# Binding a strand edge and helical face of a DUF4230 protein

The target was a DUF4230 domain-containing protein from Bacteroidales, possibly represented here by a single domain.

Target sequence: MKKILLVMFVGCLLLSSCNQKDKRLDEALSKVTSCAELGTVEYSITKLIKANDVAFYKIGDRKIIFSCKATMKAGIDLKDFSAENVKVSDDRKSININLPSPKILALNMNSEGIKVEYSRISGMRDAFNTEERMALLKQGETAILADAESLGILNDAKDNATVFFEALLANCGFESIKVNYIDETKK

The site combined an extended strand with neighbouring helices, offering both backbone hydrogen bonds and hydrophobic surface. The binder was a 64-residue miniprotein.

Starting binder: MLDEVRREALERLAARKAARYLGDEPVSPSDALTYDEDGGNVLKYFGKNRKNPDLTITVRFYFF

The two are predicted to dock like this:
């Protein structure tokens, strides 16, 4: 799939241009699209979750406070990016590029990152089993995603992607660079 | 070629976002740029968790 997309880019540009900026632009876009994704920001989050903050998992009269850890990456999915997302002016000094809006690219959490900080367990002191830890992991995942979005991870990803493409296209020789975002990809 | 663009982008970003995203104290741009062992430049910001003791966050800016 990536090689087919790359071939389509090169073919289209060869048919449309004879100037030297087109060669530099072709090389730049080919290298960026071969990555399929441009990751621009990573949040590493540790969150303490209390009974009054989340639906509490209960077994018997158990009440818990736990912490969980996550690493979250955001950026631009370039899988469907093509030559039609790029418009160069007639004088070859200006370029408009339309990018997909940023999204979460990866979330890494595991049950080993869950620490029970407080547990009131009536009559039993057993460690949490696999199903209980997975339930805590799911609750932690939801809370951390909400926190990351409220902290602006997608805005950070957008700002960073804009700066990256401004630098890339300035390296190609363009004087006026406009980076636009196509939001309304499927949720 | 992409390595040079990544470095230029991180320098531009450091100039635009010298202040901390999550904290009160700014991080110097020269202190914010670090290399990682993956061979890429990384711009790091650390937040103080002054108002939410339940939340600790590290923010890294990078380019793929």
């Amino acid at each position: 799939m990536k090689k087919i997309l790359l071939v389509m880019f090169v073919g289209c540009l060869l048919l449309s241009s004879c100037n030297q900026k087109d060669k530099r632009l072709d090389e730049a876009l080919s290298k960026v699209t071969s990555c399929a994704e441009l990751g621009t920001v990573e949040y590493s989050i540790t969150k303490l979750i209390k009974a009054n903050d989340v639906a509490f998992y209960k077994i018997g009269d158990r009440k818990i406070i736990f912490s969980c850890k996550a690493t979250m990456k955001a950026g631009i999915d370039l899988k469907d990016f093509s030559a039609e997302n790029v418009k160069v002016s007639d004088d070859r000094k200006s370029i408009n590029i339309n990018l997909p809006s940023p999204k979460i690219l990866a979330l890494n959490m595991n049950s080993e990152g869950i620490k029970v900080e407080y547990s009131r367990i009536s009559g039993m002191r057993d460690a949490f089993n696999t199903e209980e830890r997975m339930a805590l992991l799911k609750q932690g995942e939801t809370a951390i995603l909400a926190d990351a979005e409220s902290l602006g991870i997608l805005n950070d990803a957008k700002d960073n992607a804009t700066v990256f493409f401004e630098a890339l296209l300035a390296n190609c020789g363009f004087e006026s660079i406009k980076v636009n975002y196509i939001d309304e990809t499927k949720k | 070629m992409l390595d040079e663009v990544r470095r230029e982008a991180l320098e531009r970003l450091a100039a635009r976002k010298a202040a901390r995203y999550l904290g009160d104290e700014p991080v110097s741009p020269s202190d914010a740029l670090t290399y990682d062992e993956d061979g890429g430049n990384v711009l790091k910001y650390f937040g103080k968790n002054r108002k939410n003791p339940d939340l600790t966050i590290t923010v890294r800016f990078y380019f793929f």

Binder strand 4 and its flanking loops ran along the target strand from L38 to L48, ending in the aromatic residues F61, Y62, F63 and F64. Binder helix 1 lay against target N160, V163, F164 and A167. Each candidate was compared with the parent, the best design up to that point. All structures and binding effects here were calculated, and only experiments could confirm them.

## Helix 1 and the paired strand

The first candidate combined A9G, L13M and R16Q, and predicted affinity was essentially unchanged. Binder A9 had rested on target F164, whereas glycine only grazed V163. Methionine kept the contact of L13 with target N160 but exchanged V163 for D159, and glutamine lost the contact of R16 with V163. New contacts elsewhere, including binder R6 against target A167, may have offset the losses.

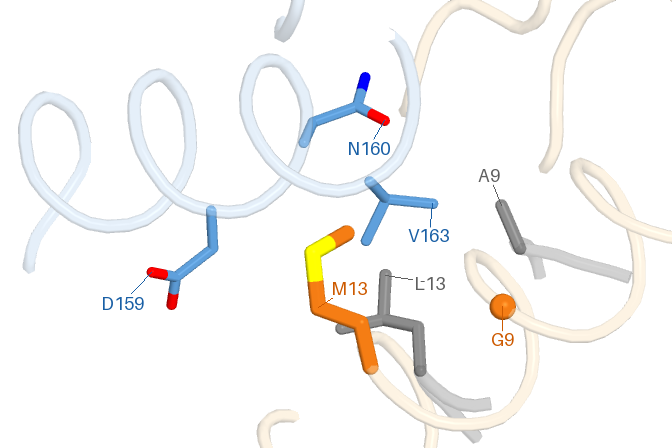
L13M and A9G near target D159, N160 and V163, with the old binder overlaid on the new pose, old side chains in gray, new ones in orange and target residues in blue. Here and below, any dashes link polar atoms that lie close in one sampled model; the text goes by what most predictions agree on, which may be fewer bonds.

L55E also left predicted binding about the same. Like leucine, the glutamate lay against target K47, but it also touched L48 and hydrogen-bonded to its backbone. Binder T56 gained a hydrogen bond to target T46, while binder D54 lost its backbone bond to L48, suggesting an even trade.

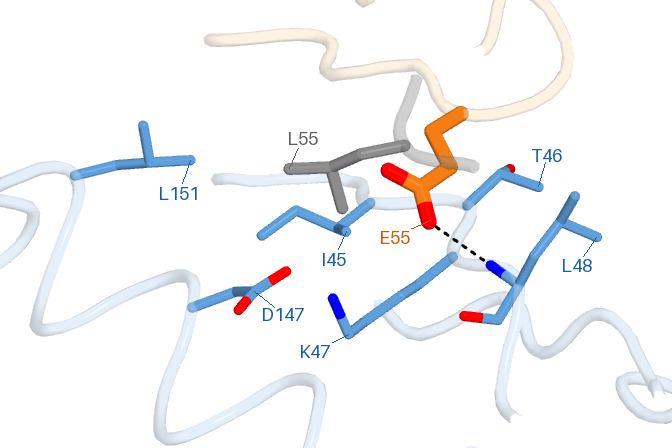
L55E beside target T46, K47 and L48.

With L13F, I57V and F61I together, predicted affinity fell. The model could not place this candidate reliably. In the parent, binder L13 had touched target N160 and V163, I57 had touched I45 and L151, and F61 had touched V41, D156 and N160. Enlarging one side chain while shrinking the others may have spoiled the fit, but no single replacement could be blamed.

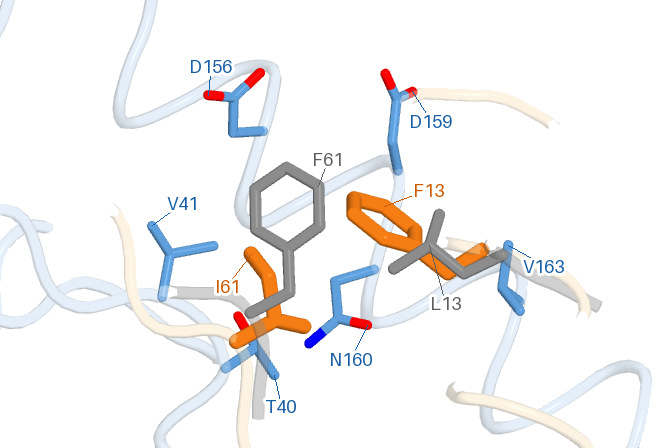
F61I and L13F among target V41, D156, N160 and V163.

L2R made no appreciable difference to predicted affinity. Leucine had leaned on target K31, whereas arginine only brushed N171. Binder V5 lost much of its helix packing, but L13, K17 and R20 found new contacts, which may have compensated.

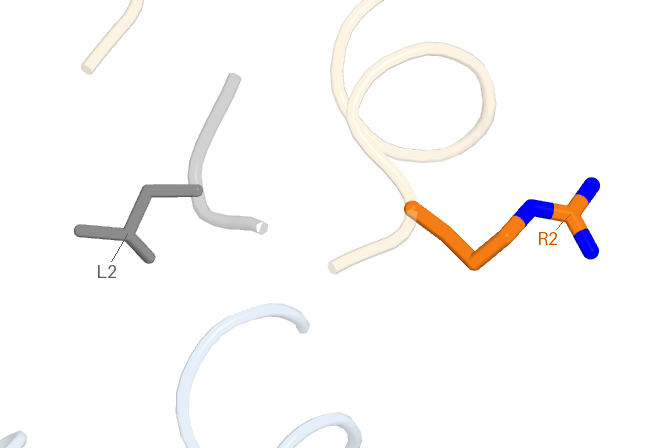
L2R with the old binder overlaid on the new pose and no target residue near enough to draw.

## The binder's sheet and helix face

Combining Y21F, E25F and L55E made predicted binding much stronger. Binder E25 had made no stable contact, but phenylalanine there packed against target L151, taking over from binder I57. An aromatic ring suits such a leucine surface better than a carboxylate does. Binder position 21 lost its faint contact with target D156, and E55 made the same contacts as before at K47 and L48. Since L55E alone had been neutral, the phenylalanines were the likelier source of the gain. This candidate became the parent, carrying all three replacements forward.

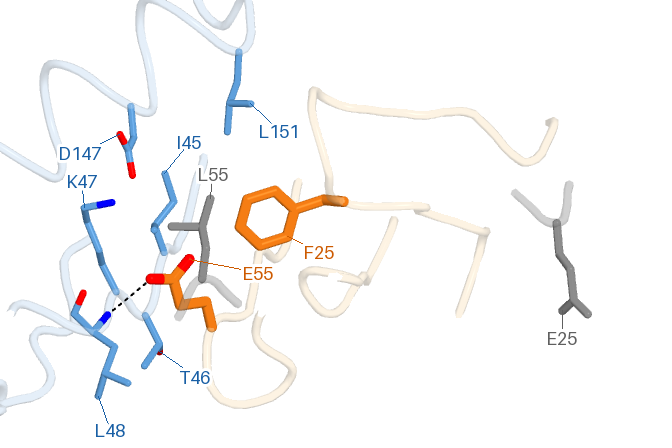
L55E and E25F near target K47, L48 and L151.

R6L sharply lowered predicted affinity and left no dependable model of the complex. Binder R6 had only skimmed target F164, so its contacts did not explain the loss.

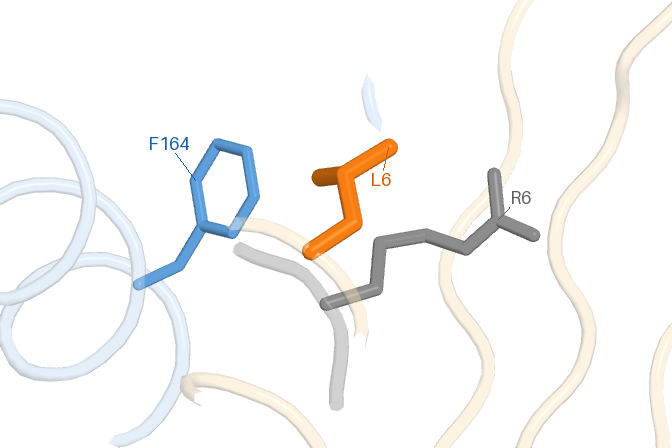
R6L near target F164.

Under A9G alone, predicted binding was much weaker, and the binder's placement became uncertain. Alanine's methyl group had fitted against target V163 and F164. Glycine removes that group and tends to destabilize helices, either of which could have mattered. The same replacement had been tolerated alongside L13M and R16Q in the starting design, so its cost apparently depended on context.

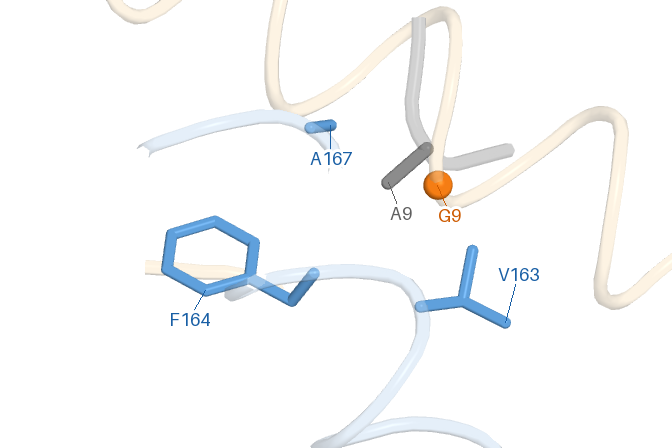
A9G overlaid on the parent's pose, beside target V163, F164 and A167.

Predicted affinity fell with T56E. Glutamate preserved the backbone pairing with target T46 but lost the additional hydrogen bond that threonine had made to it. Binder E55 also let go of target L48, and gains elsewhere, including a salt bridge from binder K17 to target D156, did not make up the difference. Threonine's hydroxyl and its preference for strands probably suited this position.

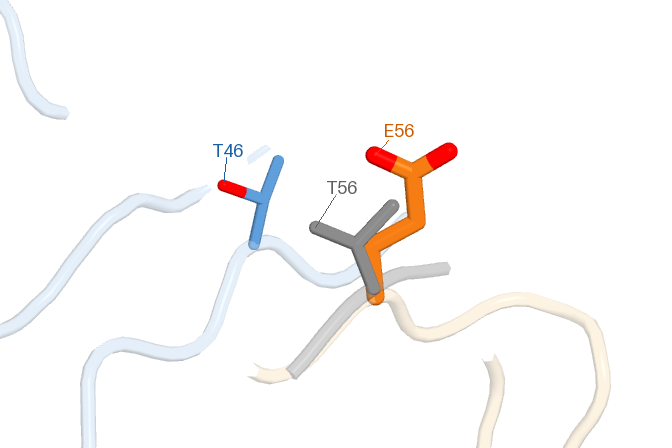
T56E opposite target T46.

R6T produced a large drop in predicted affinity, with no reliable binding pose. Both a hydrophobic and a small polar replacement had now been costly at this barely contacting position. Arginine may have supported the binder's own structure, although the contacts could not establish that.

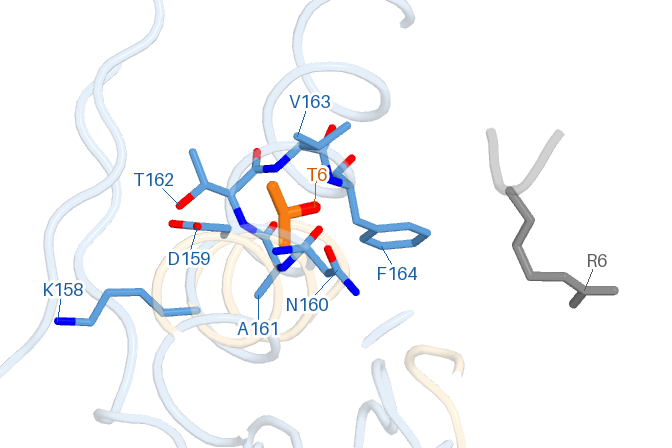
R6T overlaid on the parent's pose, with the target segment from K158 to F164.

## The aromatic tail and the L151 patch

The candidate with V59I, F63M and F64Q had much weaker predicted binding. Binder I59 still touched target Y43, and M63 retained the contacts of phenylalanine with L38, T40, N160 and F164. Glutamine at 64 kept the backbone bond to target G39 but lost the packing against V32, C35, L38 and F164. That uncovered hydrophobic patch was a plausible cause, though the replacements were not separated and binder E55 and T56 also lost hydrogen bonds.

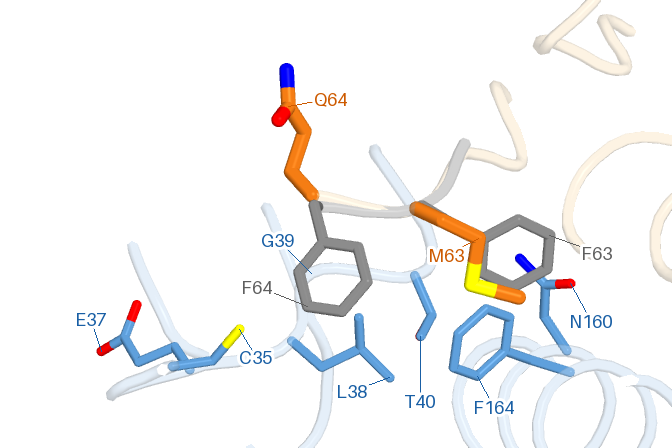
F63M and F64Q near target C35, L38, G39, T40 and F164.

F25E restored the original glutamate, and predicted affinity fell steeply. The packing against target L151 disappeared, as did the contacts of binder E55 with L48 and the extra bond from binder T56 to T46. Because F21 and E55 were still present, this reversal isolated F25 as an important part of the earlier gain.

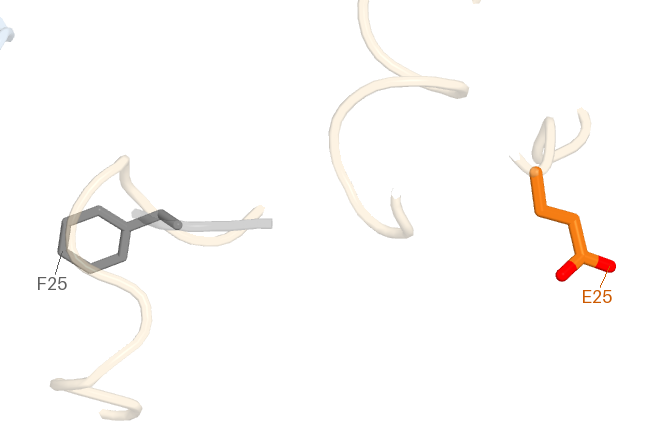
F25E with the old binder overlaid on the new pose and no target residue within drawing range.

Y62F made predicted binding far weaker, and the complex could no longer be modelled with confidence. Binder Y62 had lain along target G39 through E42, with a backbone bond to T40. The replacement removed only a hydroxyl, which suggested that this group mattered, although the contacts showed no specific partner for it.

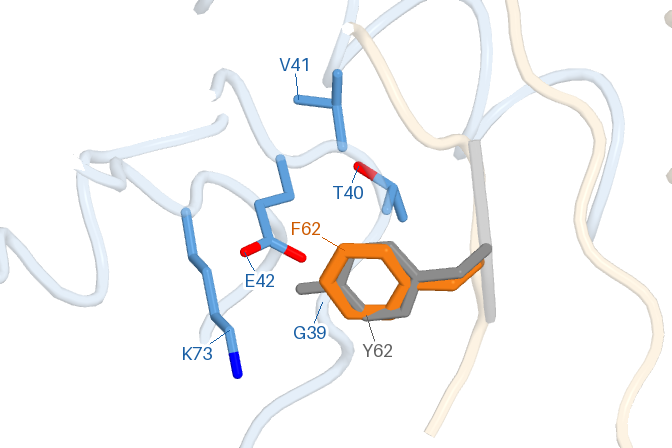
Y62F alongside target G39, T40, V41, E42 and K73.

A steep fall in predicted affinity followed F63T, again without a trustworthy pose. Binder F63 had bridged target L38 and T40 on the strand and N160 and F164 on the helix. Methionine had reached the same residues, albeit in a candidate with much weaker predicted binding, and threonine was probably too short to span them.

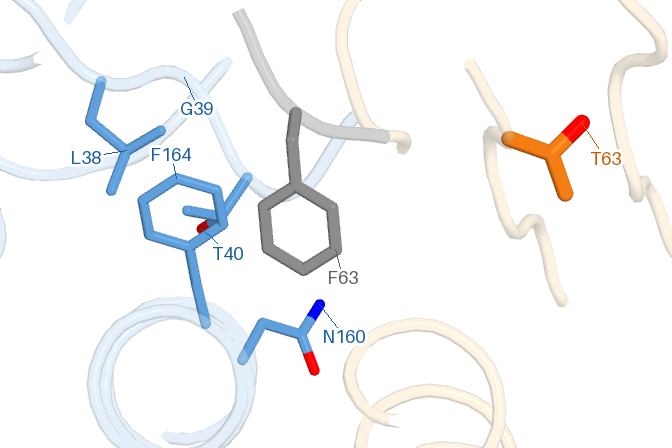
F63T overlaid on the parent's pose, among target L38, T40, N160 and F164.

With F61D, predicted binding was much weaker. The ring had packed against target V41, D156 and N160, whereas aspartate offered just a hydrogen bond to N160. It likely left space unfilled and brought negative charge close to target D156. Farther along, binder E55 left target L48 and formed a salt bridge with K47, but also approached the like-charged D147.

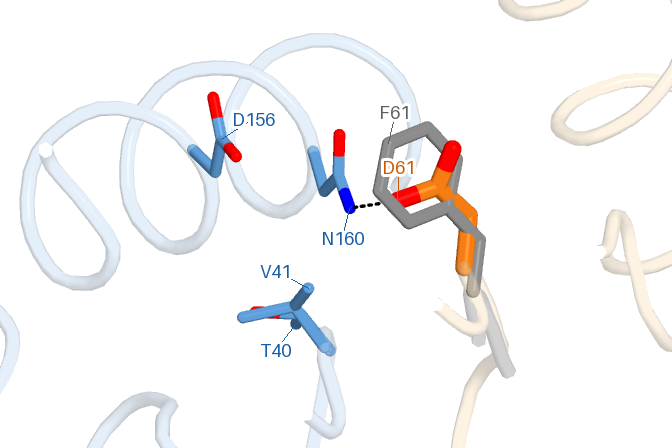
F61D near target V41, D156 and N160.

## Loops and the edges of the site

Predicted affinity rose with K17A. Binder K17 had formed a salt bridge with target D159 in the starting design, but it had no persistent contact in the current parent, and neither did alanine. Direct contacts therefore did not account for the gain, which may have come from a change in the loop's preferred shape. This candidate became the parent.

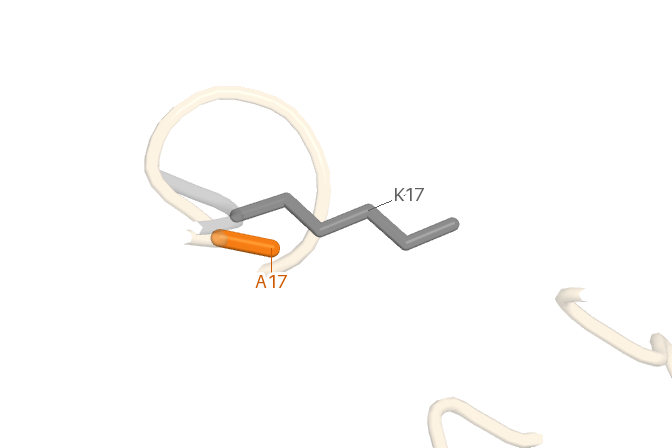
K17A, with no target residue close enough to draw.

R12T, V59A and F64Y together weakened predicted binding greatly and left the pose unresolved. Binder R12 had covered target V163 and A167, V59 had met Y43, and F64 had sat against C35, L38 and F164. Shortening the first two side chains could have removed packing, while tyrosine added a hydroxyl at a hydrophobic patch. Their separate effects remained unknown.

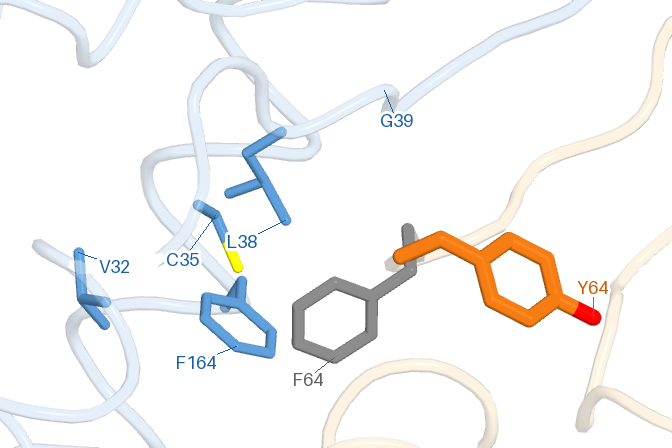
F64Y near target V32, C35, L38 and F164.

D24L caused a large fall in predicted affinity, and no convincing pose emerged. Binder D24 had no stable target contact to lose. Aspartate often stabilizes turns, so it may have shaped the loop that positioned neighbouring F25.

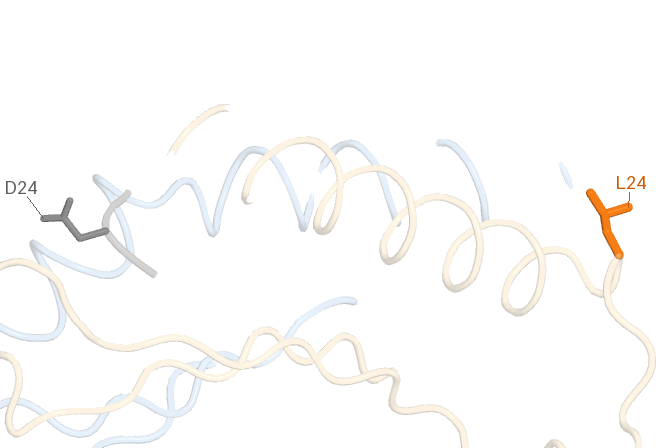
D24L overlaid on the parent's pose, with no target residue near enough to show.

When D24L was combined with V27L and E37V, predicted binding was also much weaker and the placement uncertain. None of these binder positions had steadily touched the target. D24L alone could account for the result, so little could be learned about the other two replacements.

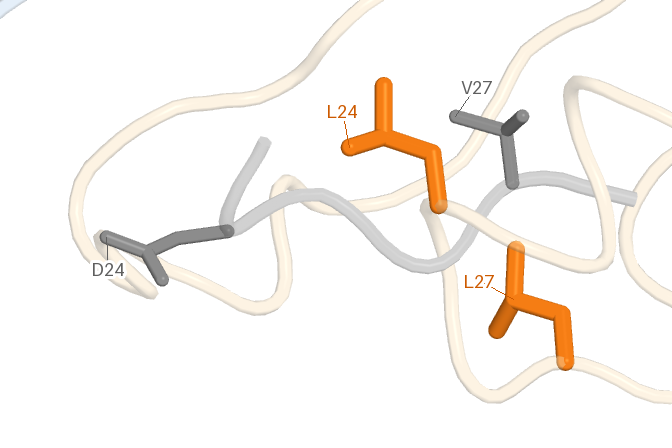
D24L and V27L overlaid on the parent's pose, with no target residue in drawing range.

## What the site asks of a binder

The best design carried K17A, Y21F, E25F and L55E. Its predicted binding was much stronger than that of the starting design, and its interface was modelled with confidence.

Final binder: MLDEVRREALERLAARAAARFLGDFPVSPSDALTYDEDGGNVLKYFGKNRKNPDETITVRFYFF

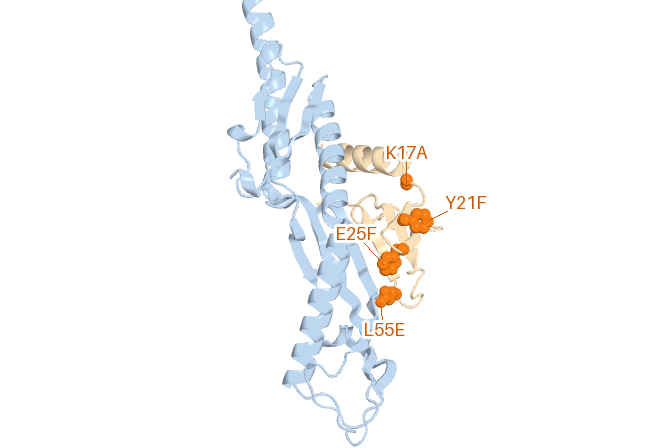
The whole final complex, with the target in pale blue, the binder in pale orange and side chains that differ from the start as orange spheres.

The predictions favored a binder strand paired with the target's strand edge, with threonine at 56 opposite target T46 and the aromatic tail intact. That meant phenylalanine at 61 against target V41 and N160, tyrosine at 62 along G39 to E42, and large hydrophobic rings at 63 and 64 against L38 and F164, though 64 was never changed alone. The clearest addition was phenylalanine at binder position 25, covering target L151.

On the helix side, the predictions favored alanine at binder position 9 against target V163 and F164, and alanine over lysine at 17. Binder R16, R20 and R60 formed modelled salt bridges with target D159, D156 and E42, whose individual value was not established.

They disfavored acidic side chains at binder positions 25, 56 and 61, a shortened side chain at 63, and loss of the hydroxyl at 62. They also favored keeping binder R6 and D24, whose replacement was costly even though they had little or no contact with the target.